A nanobody at the surface of a copper resistance protein

A protein surface that mixes charged and nonpolar groups poses a problem of balance: a binder must cover hydrocarbon without stripping water from charges it cannot repay. The target here, a copper resistance protein from Alphaproteobacteria, presents such a surface, much of it on loops. All structures and changes in binding described below come from computation, not experiment.

Target sequence: MKTQIRSIALGAVAALVLSTTAFAGPGGAGHGHGDETAYGKPGDPKKPARIVQVSMTERDGKMLFIPDRVEVRRGEQVRFQLRNNGELDHELVVATLAENLKHAVEMQKNPDMEHDDPNAKRLAPKKTGEILWQFTKAGEFDFSCLIPGHREAGMTGKVIVK

Starting nanobody: EVQLVESGGGVVQPGGSLRLSCAASGFTISDYAMYWYRQAAGIERELIASISNRGGPFYVKSVKGRFTISRDNSENTMYLQMNSLRAEDTGLYYCATDVGRSGGDPGRLHWGQGTLVTVSS

Folding the sequences together gives this model.
């Protein structure tokens, strides 16, 4: 006998509605907009951070981050202290290499897609700024300038998370 | 309204020269970085040169020594003098500017419509 007296619909619907407030998957929103991602999450300013100073410059037909390699421990949060010592706008975007390459293509097609995200900072010449990021997953990650042509001119680096 | 209008493209033989112009309106070019990009068929746009708001030039290696970026602030116009042109210089040449948005937001590049340069024998 097809009797549905078990009150299944009411309880299940309510539980599912509450569950939908969860951000279901890491990186479900795509462009690192501040929640859990494949390359970590925004740092907590109330917790200690390792300071990493990164300068941006143009030299000898190249655009550069100095240093272009940063080694960190899994779970460590890093305060990137950025200084643009160059003559052009530059940015630092922390993500996976795949995410940054995809984002670079999108910047060429639709330059209005760039937004203020906690994994990114764009600086005018001679300005400073910060990114506070927690690296929750081991792996190799990328930081790049995604202003068109800048990454291709050499403005890329790696974060090695062990 | 920010506008950039390129001109001066054309057909030229290898070893030849062209001078491109980028006429700007809606902003003062000496307040911002200005850029030249080129796009060959089937390839993403590539940066080739820039001039900073302080007048400092930057060139990628493939054009350094052959191309000269300059500006005339009284005409609100940027130029690209292209010498010793090669077949690989063929493409659509865009100027762009780094006119930023207000306070803290990342700026976007404003683009011209491009001028075509064809280097062929």
């Amino acid at each position: 006998m097809k009797t549905q007296i078990r009150s299944i619909a009411l309880g299940a619907v309510a539980a599912l509605v509450l569950s939908t407030t969860a951000f279901a998957g890491p990186g479900g929103a795509g462009h690192g907009h501040g929640d859990e991602t494949a390359y970590g999450k925004p740092g907590d300013p109330k917790k200690p951070a390792r300071i990493v100073q990164v300068s941006m410059t143009e030299r000898d037909g190249k655009m550069l981050f100095i240093p272009d390699r940063v080694e960190v421990r899994r779970g460590e949060q890093v305060r990137f202290q950025l200084r643009n010592n160059g003559e052009l706008d530059h940015e630092l975007v922390v993500a996976t290499l795949a995410e940054n390459l995809k984002h670079a293509v999108e910047m060429q097609k639709n330059p209005d897609m760039e937004h203020d995200d906690p994994n990114a900072k764009r600086l005018a010449p001679k300005k400073t700024g910060e990114i506070l990021w927690q690296f929750t997953k081991a792996g190799e990650f990328d930081f790049s300038c995604l202003i068109p042509g800048h990454r291709e001119a050499g403005m890329t680096g790696k974060v090695i998370v062990k | 309204e920010v506008q950039l209008v390129e001109s001066g493209g054309g057909v030229v033989q290898p070893g030849g020269s062209l001078r491109l112009s980028c006429a700007a309106s809606g902003f003062t070019i000496s307040d911002y970085a200005m850029y030249w990009y080129r796009q060959a068929a089937g390839i993403e746009r590539e940066l080739i040169a820039s001039i900073s708001n302080r007048g400092g030039p930057f060139y990628v290696k493939s054009v350094k020594g052959r191309f000269t970026i300059s500006r005339d602030n009284s005409e609100n116009t940027m130029y690209l003098q292209m010498n010793s042109l090669r077949a690989e210089d063929t493409g659509l040449y865009y100027c762009a500017t780094d006119v930023g948005r207000s306070g803290g937001d990342p700026g976007r590049l404003h683009w011209g419509q491009g001028t075509l340069v064809t280097v062929s024998s």

Numbering runs sequentially along each chain, not by an antibody convention. Each mutant is compared with the parent sequence, the best design up to that point.

The first mutation is Tyr35 to Met, in CDR1, where the ring lies against target Leu88. Predicted binding worsens sharply. No reliable complex emerges, perhaps because a flexible thioether cannot replace a flat phenol.

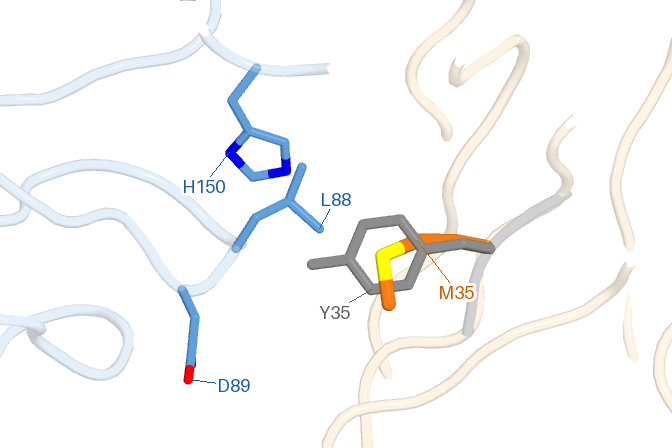
Tyr35 to Met on the parent pose, with the old side chain gray, the new orange, and target Leu88, Asp89 and His150 blue. Each close-up shows one of several predicted models, with close polar atoms joined by dashes; a bond that most other predictions lack is treated as absent in the text.

Asp98 to Ile, in CDR3, removes a carboxylate that pairs with target Arg122 but sits near target Asp89. The modelled association seems to improve, and this becomes the parent sequence. Isoleucine rests against target Asp89, Arg122 and Ile147, and the binder shifts, bringing its Ala33 onto target Leu88. Added packing and relief of repulsion probably outweigh the lost salt bridge.

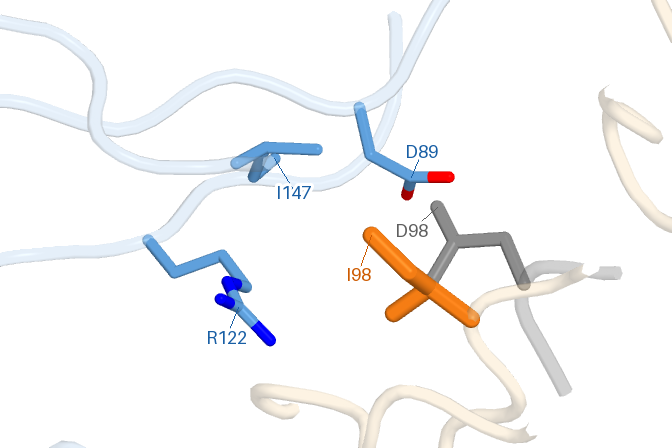
Asp98 to Ile, with target Asp89, Arg122 and Ile147.

Ser52 to His, in CDR2, replaces a residue that touches and hydrogen-bonds to target Glu87. If tested, this mutant is expected to come out far behind the parent. It cannot be placed with confidence; the imidazole may be too large for the hydroxyl's niche.

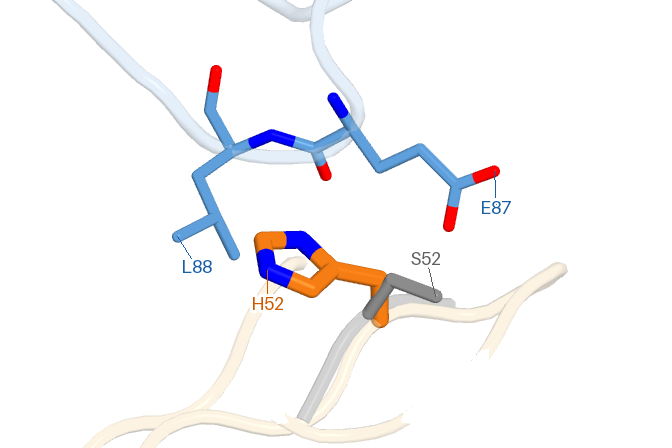
Ser52 to His on the parent pose, with target Glu87 and Leu88.

Arg54 to Lys alters a CDR2 cation that now pairs with target Glu87 while lying near target Lys126. The mutant is predicted to grip about as tightly as the parent, which is retained. Lysine only grazes Glu87, suggesting that the salt bridge is worth little beside a like charge.

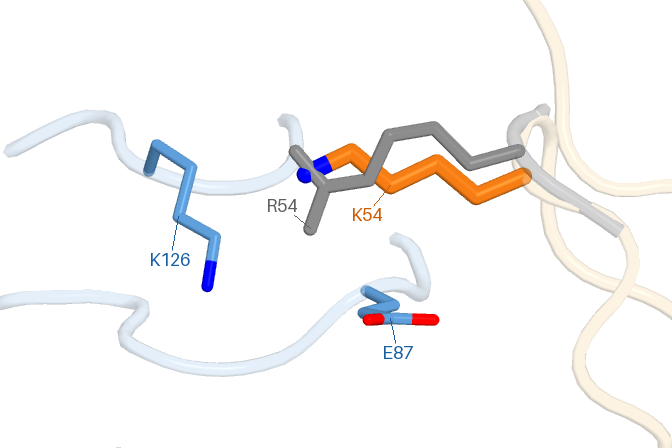
Arg54 to Lys, with target Glu87 and Lys126.

Gly107 to Thr adds a side chain where the CDR3 backbone hydrogen-bonds to target Arg122. The mutation seems to hurt computed binding badly. The complex is left undefined, possibly because this stretch needs glycine's compactness or conformational freedom.

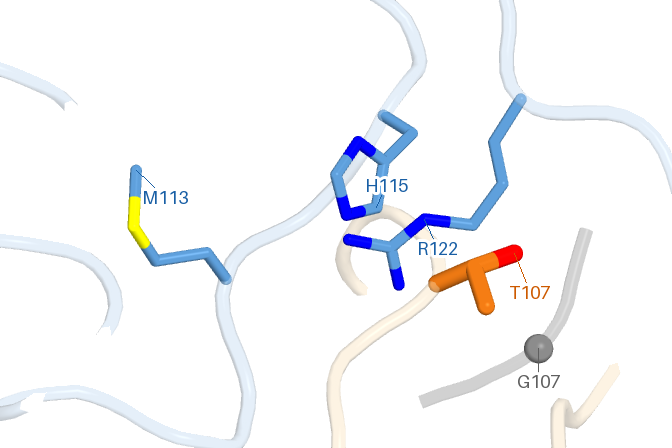
Gly107 to Thr on the parent pose, with target Met113, His115 and Arg122.

Ser52 to Arg and Phe58 to Leu come together in CDR2, where the serine bonds to target Glu87 and the ring covers target Gly61, Lys62 and Met63. The prediction is much poorer binding, with no settled orientation. Arginine may crowd its site and leucine may cover less surface, but their effects cannot be separated.

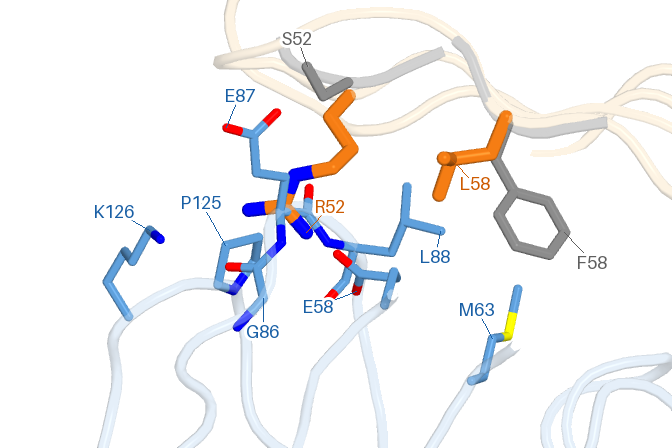
Ser52 to Arg and Phe58 to Leu on the parent pose, with target residues including Met63 and Glu87.

Tyr35 to Ala removes a phenol that touches target Leu88 and, in this parent, also hydrogen-bonds to the backbone and side chain of target Asp89. Predicted binding falls steeply, and no dependable structure results. Alanine, like methionine, lacks both ring and hydroxyl, and either may matter.

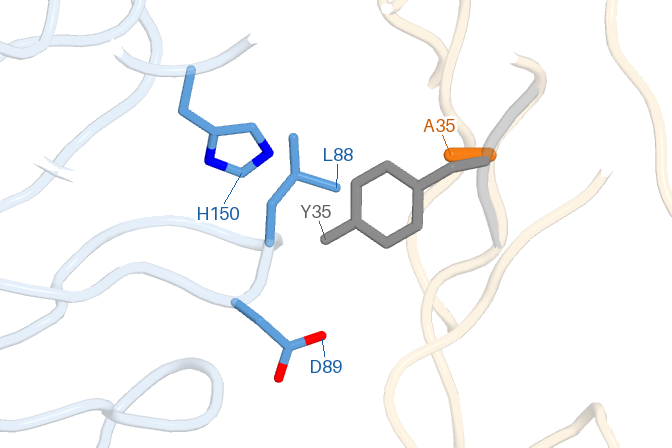
Tyr35 to Ala on the parent pose, with target Leu88, Asp89 and His150.

Tyr32 to His changes a CDR1 residue with no lasting target contact. The computed association seems to improve, and the mutation joins the parent sequence. Histidine makes no consistent contact either, so the interface does not explain the gain.

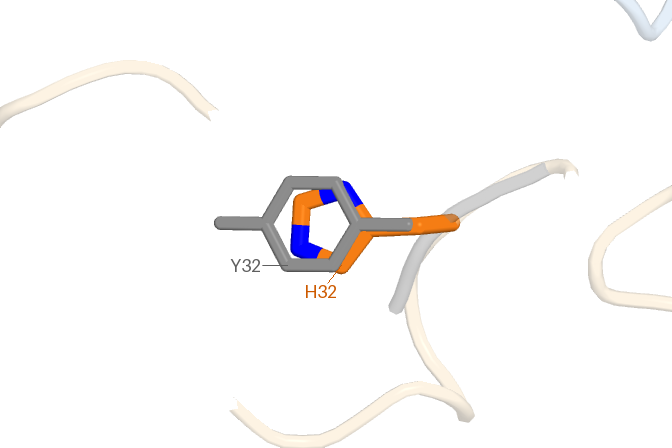
Tyr32 to His, with no target residue near enough to draw.

Ile98 to Glu replaces the hydrocarbon lying against target Asp89, Arg122 and Ile147. In a test, the mutant is expected to trail the parent. Glutamate restores the salt bridge to Arg122 but puts negative charge beside Asp89 again, a likely penalty. Binder Tyr35 also loses its bond to that residue's backbone.

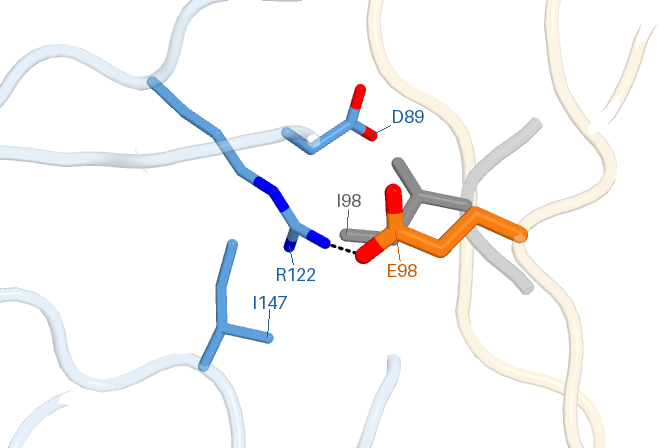
Ile98 to Glu, with target Asp89, Arg122 and Ile147.

Ser50 to Tyr enlarges a CDR2 residue that abuts target Leu88. The predicted grip is far looser than the parent's. No credible arrangement is found, plausibly because the leucine leaves no room for a ring.

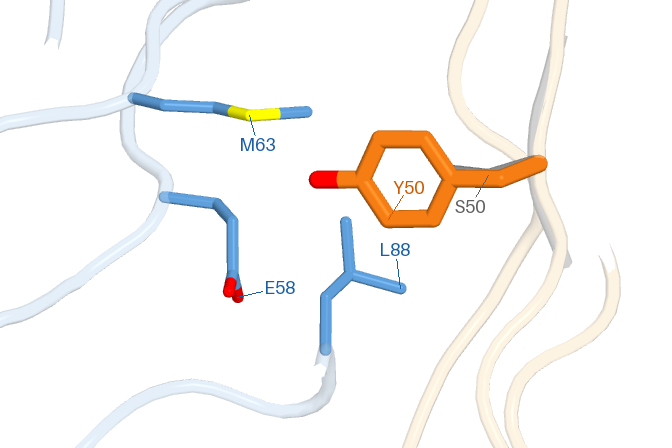
Ser50 to Tyr on the parent pose, with target Glu58, Met63 and Leu88.

Gly107 to Trp places an indole at the backbone contact with target Arg122. This appears very damaging to modelled binding, and the binder's placement becomes uncertain. That side chains as different as threonine and tryptophan both fare badly suggests a need for glycine itself.

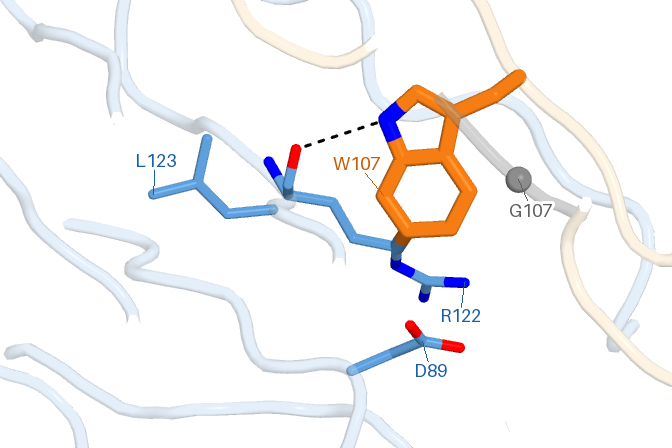
Gly107 to Trp, with target Asp89, Arg122 and Leu123.

Arg108 to Tyr exchanges a CDR3 residue that, in this parent, leans on target Glu114 and forms a salt bridge with it. The computed result is much weaker binding. No clear complex forms, perhaps because a neutral ring cannot supply the charge this acidic loop favors.

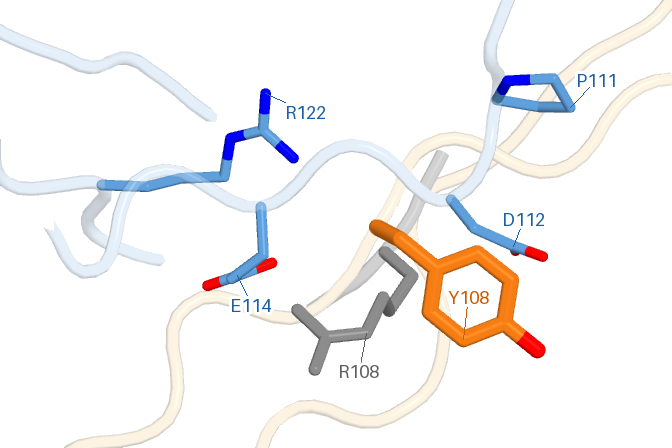
Arg108 to Tyr on the parent pose, with target Pro111, Asp112, Glu114 and Arg122.

Ile98 to Val trims one carbon from the contact with target Asp89, Arg122 and Ile147. Predicted binding worsens greatly, leaving no trustworthy geometry. Isoleucine's reach may matter, but the contacts do not explain why so modest a change costs more than glutamate does.

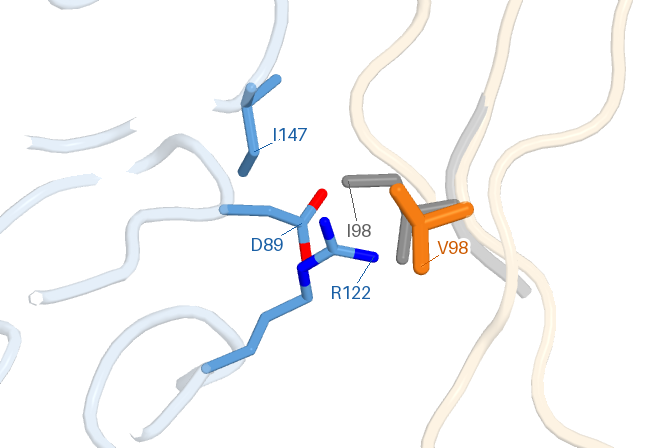
Ile98 to Val on the parent pose, with target Asp89, Arg122 and Ile147.

Arg54 to Lys is next combined with Gly100 to Arg. The old arginine pairs with target Glu87 near target Lys126, while the CDR3 glycine has no regular partner. The modelled association seems to strengthen, and both mutations enter the parent sequence. Lys54 makes no persistent contact, but Arg100 forms a salt bridge with target Asp89 and touches target Ala124, while binder Arg108 switches from target Glu114 to Asp112. Since Lys54 alone was neutral earlier, Arg100 probably supplies the gain.

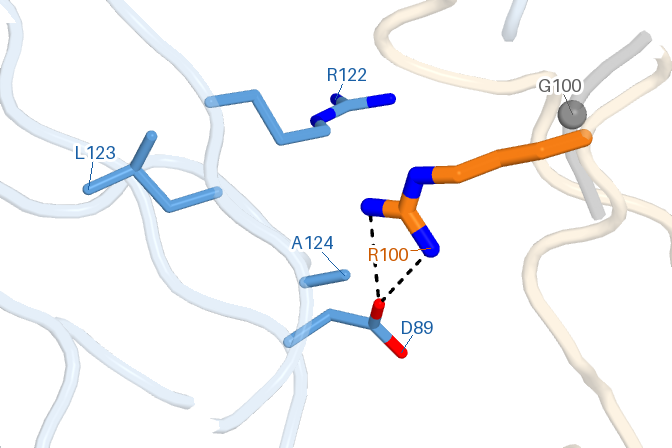
Gly100 to Arg, with target Asp89, Arg122, Leu123 and Ala124.

Phe58 to Ser and Pro106 to Glu replace two rings, the first covering target Gly61 through Met63, the second, in CDR3, meeting target His115 and Arg122. If tested, the pair is predicted to fall far behind the parent. Neither new residue keeps hold of the target, and the binder shifts, parting its Leu47 from target Gly149 and its Ser52 from target Glu87. Lost packing at either mutated site could be responsible.

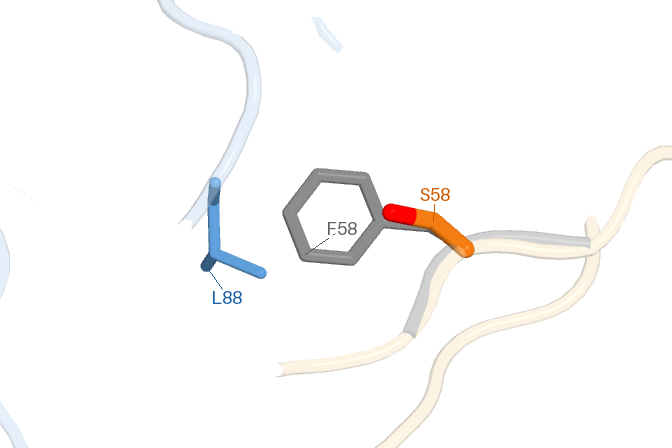
Phe58 to Ser, with the old binder laid onto the new pose and target Leu88 drawn.

Phe58 to Arg and Arg100 to Trp alter the ring over target Gly61 through Met63 and the cation at target Asp89 and Ala124. The mutant is expected to hold far more loosely than the parent. Its binding mode is unresolved, and the cause may be lost packing, the lost ion pair, or both.

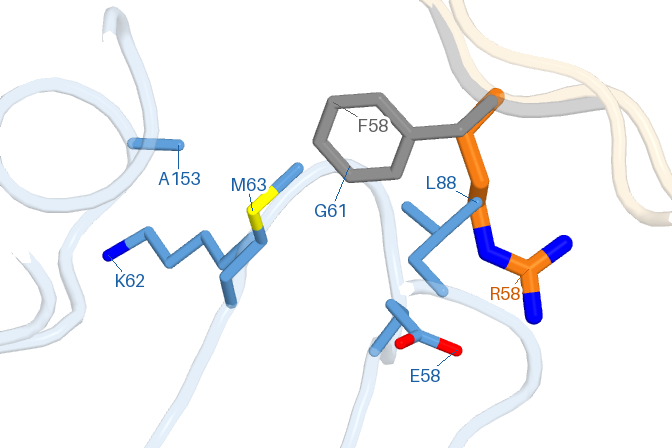
Phe58 to Arg on the parent pose, with target residues including Gly61, Lys62 and Met63.

Arg108 to Glu reverses the charge now paired with target Asp112. The mutation seems to harm predicted binding severely. Glutamate finds no stable partner, and binder Tyr35 loses its bond to the backbone of target Asp89. Together with the tyrosine mutant at position 108, this points to a need for positive charge.

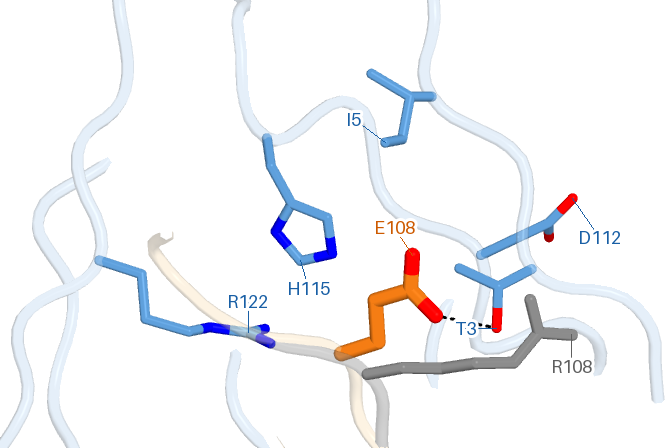
Arg108 to Glu, with target residues including Asp112, His115 and Arg122.

Ala33 to Tyr changes the CDR1 methyl group resting on target Leu88. The outcome is far poorer computed binding, without a convincing complex. As at binder position 50, crowding is the likely cause.

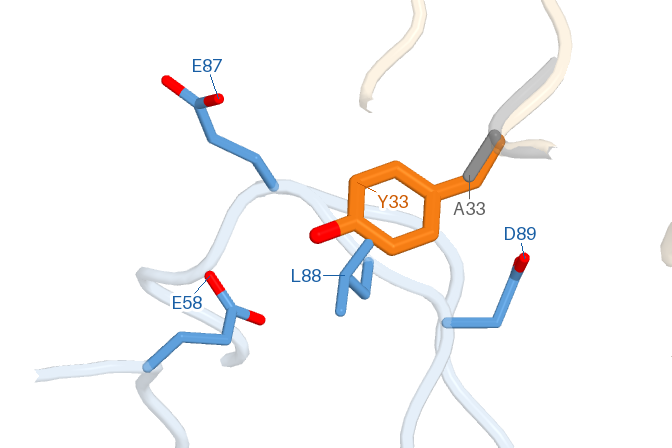
Ala33 to Tyr on the parent pose, with target Glu58, Glu87, Leu88 and Asp89.

The best design carries Tyr32 to His, Arg54 to Lys, Asp98 to Ile and Gly100 to Arg. It is predicted to bind far better than the starting nanobody, through a confidently modelled interface.

Final sequence: EVQLVESGGGVVQPGGSLRLSCAASGFTISDHAMYWYRQAAGIERELIASISNKGGPFYVKSVKGRFTISRDNSENTMYLQMNSLRAEDTGLYYCATIVRRSGGDPGRLHWGQGTLVTVSS

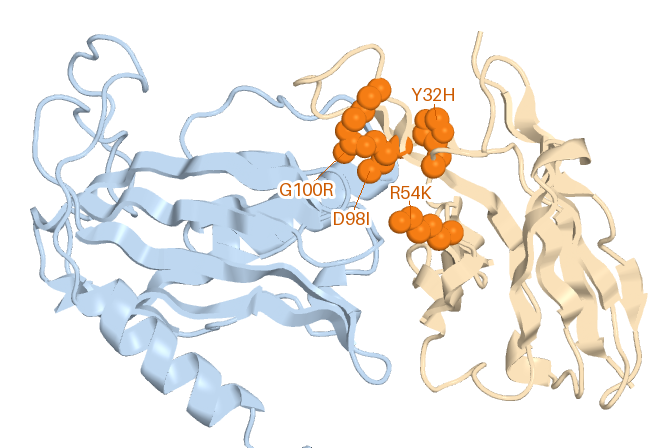
The final complex, with the target pale blue, the binder pale orange and side chains that differ from the start as orange spheres.

The predictions favor a close fit around the target loop from Glu87 to Asp89: small binder residues at 33, 50 and 52, with Tyr35 supplying hydrogen bonds. In CDR3 they favor isoleucine at 98, glycine at 107, and arginines at 100 and 108 facing target carboxylates. Histidine is preferred at binder position 32, for no evident reason. The binder's Phe58 and Pro106 appear worth keeping, although neither is mutated alone. Its Tyr37, Leu109 and Trp111 gather around target Pro148 and remain untested. The changes to avoid, by these predictions, are added bulk at the binder's small contact positions, loss of the phenol at 35, an acid or a shorter branch at 98, and loss of positive charge at 108.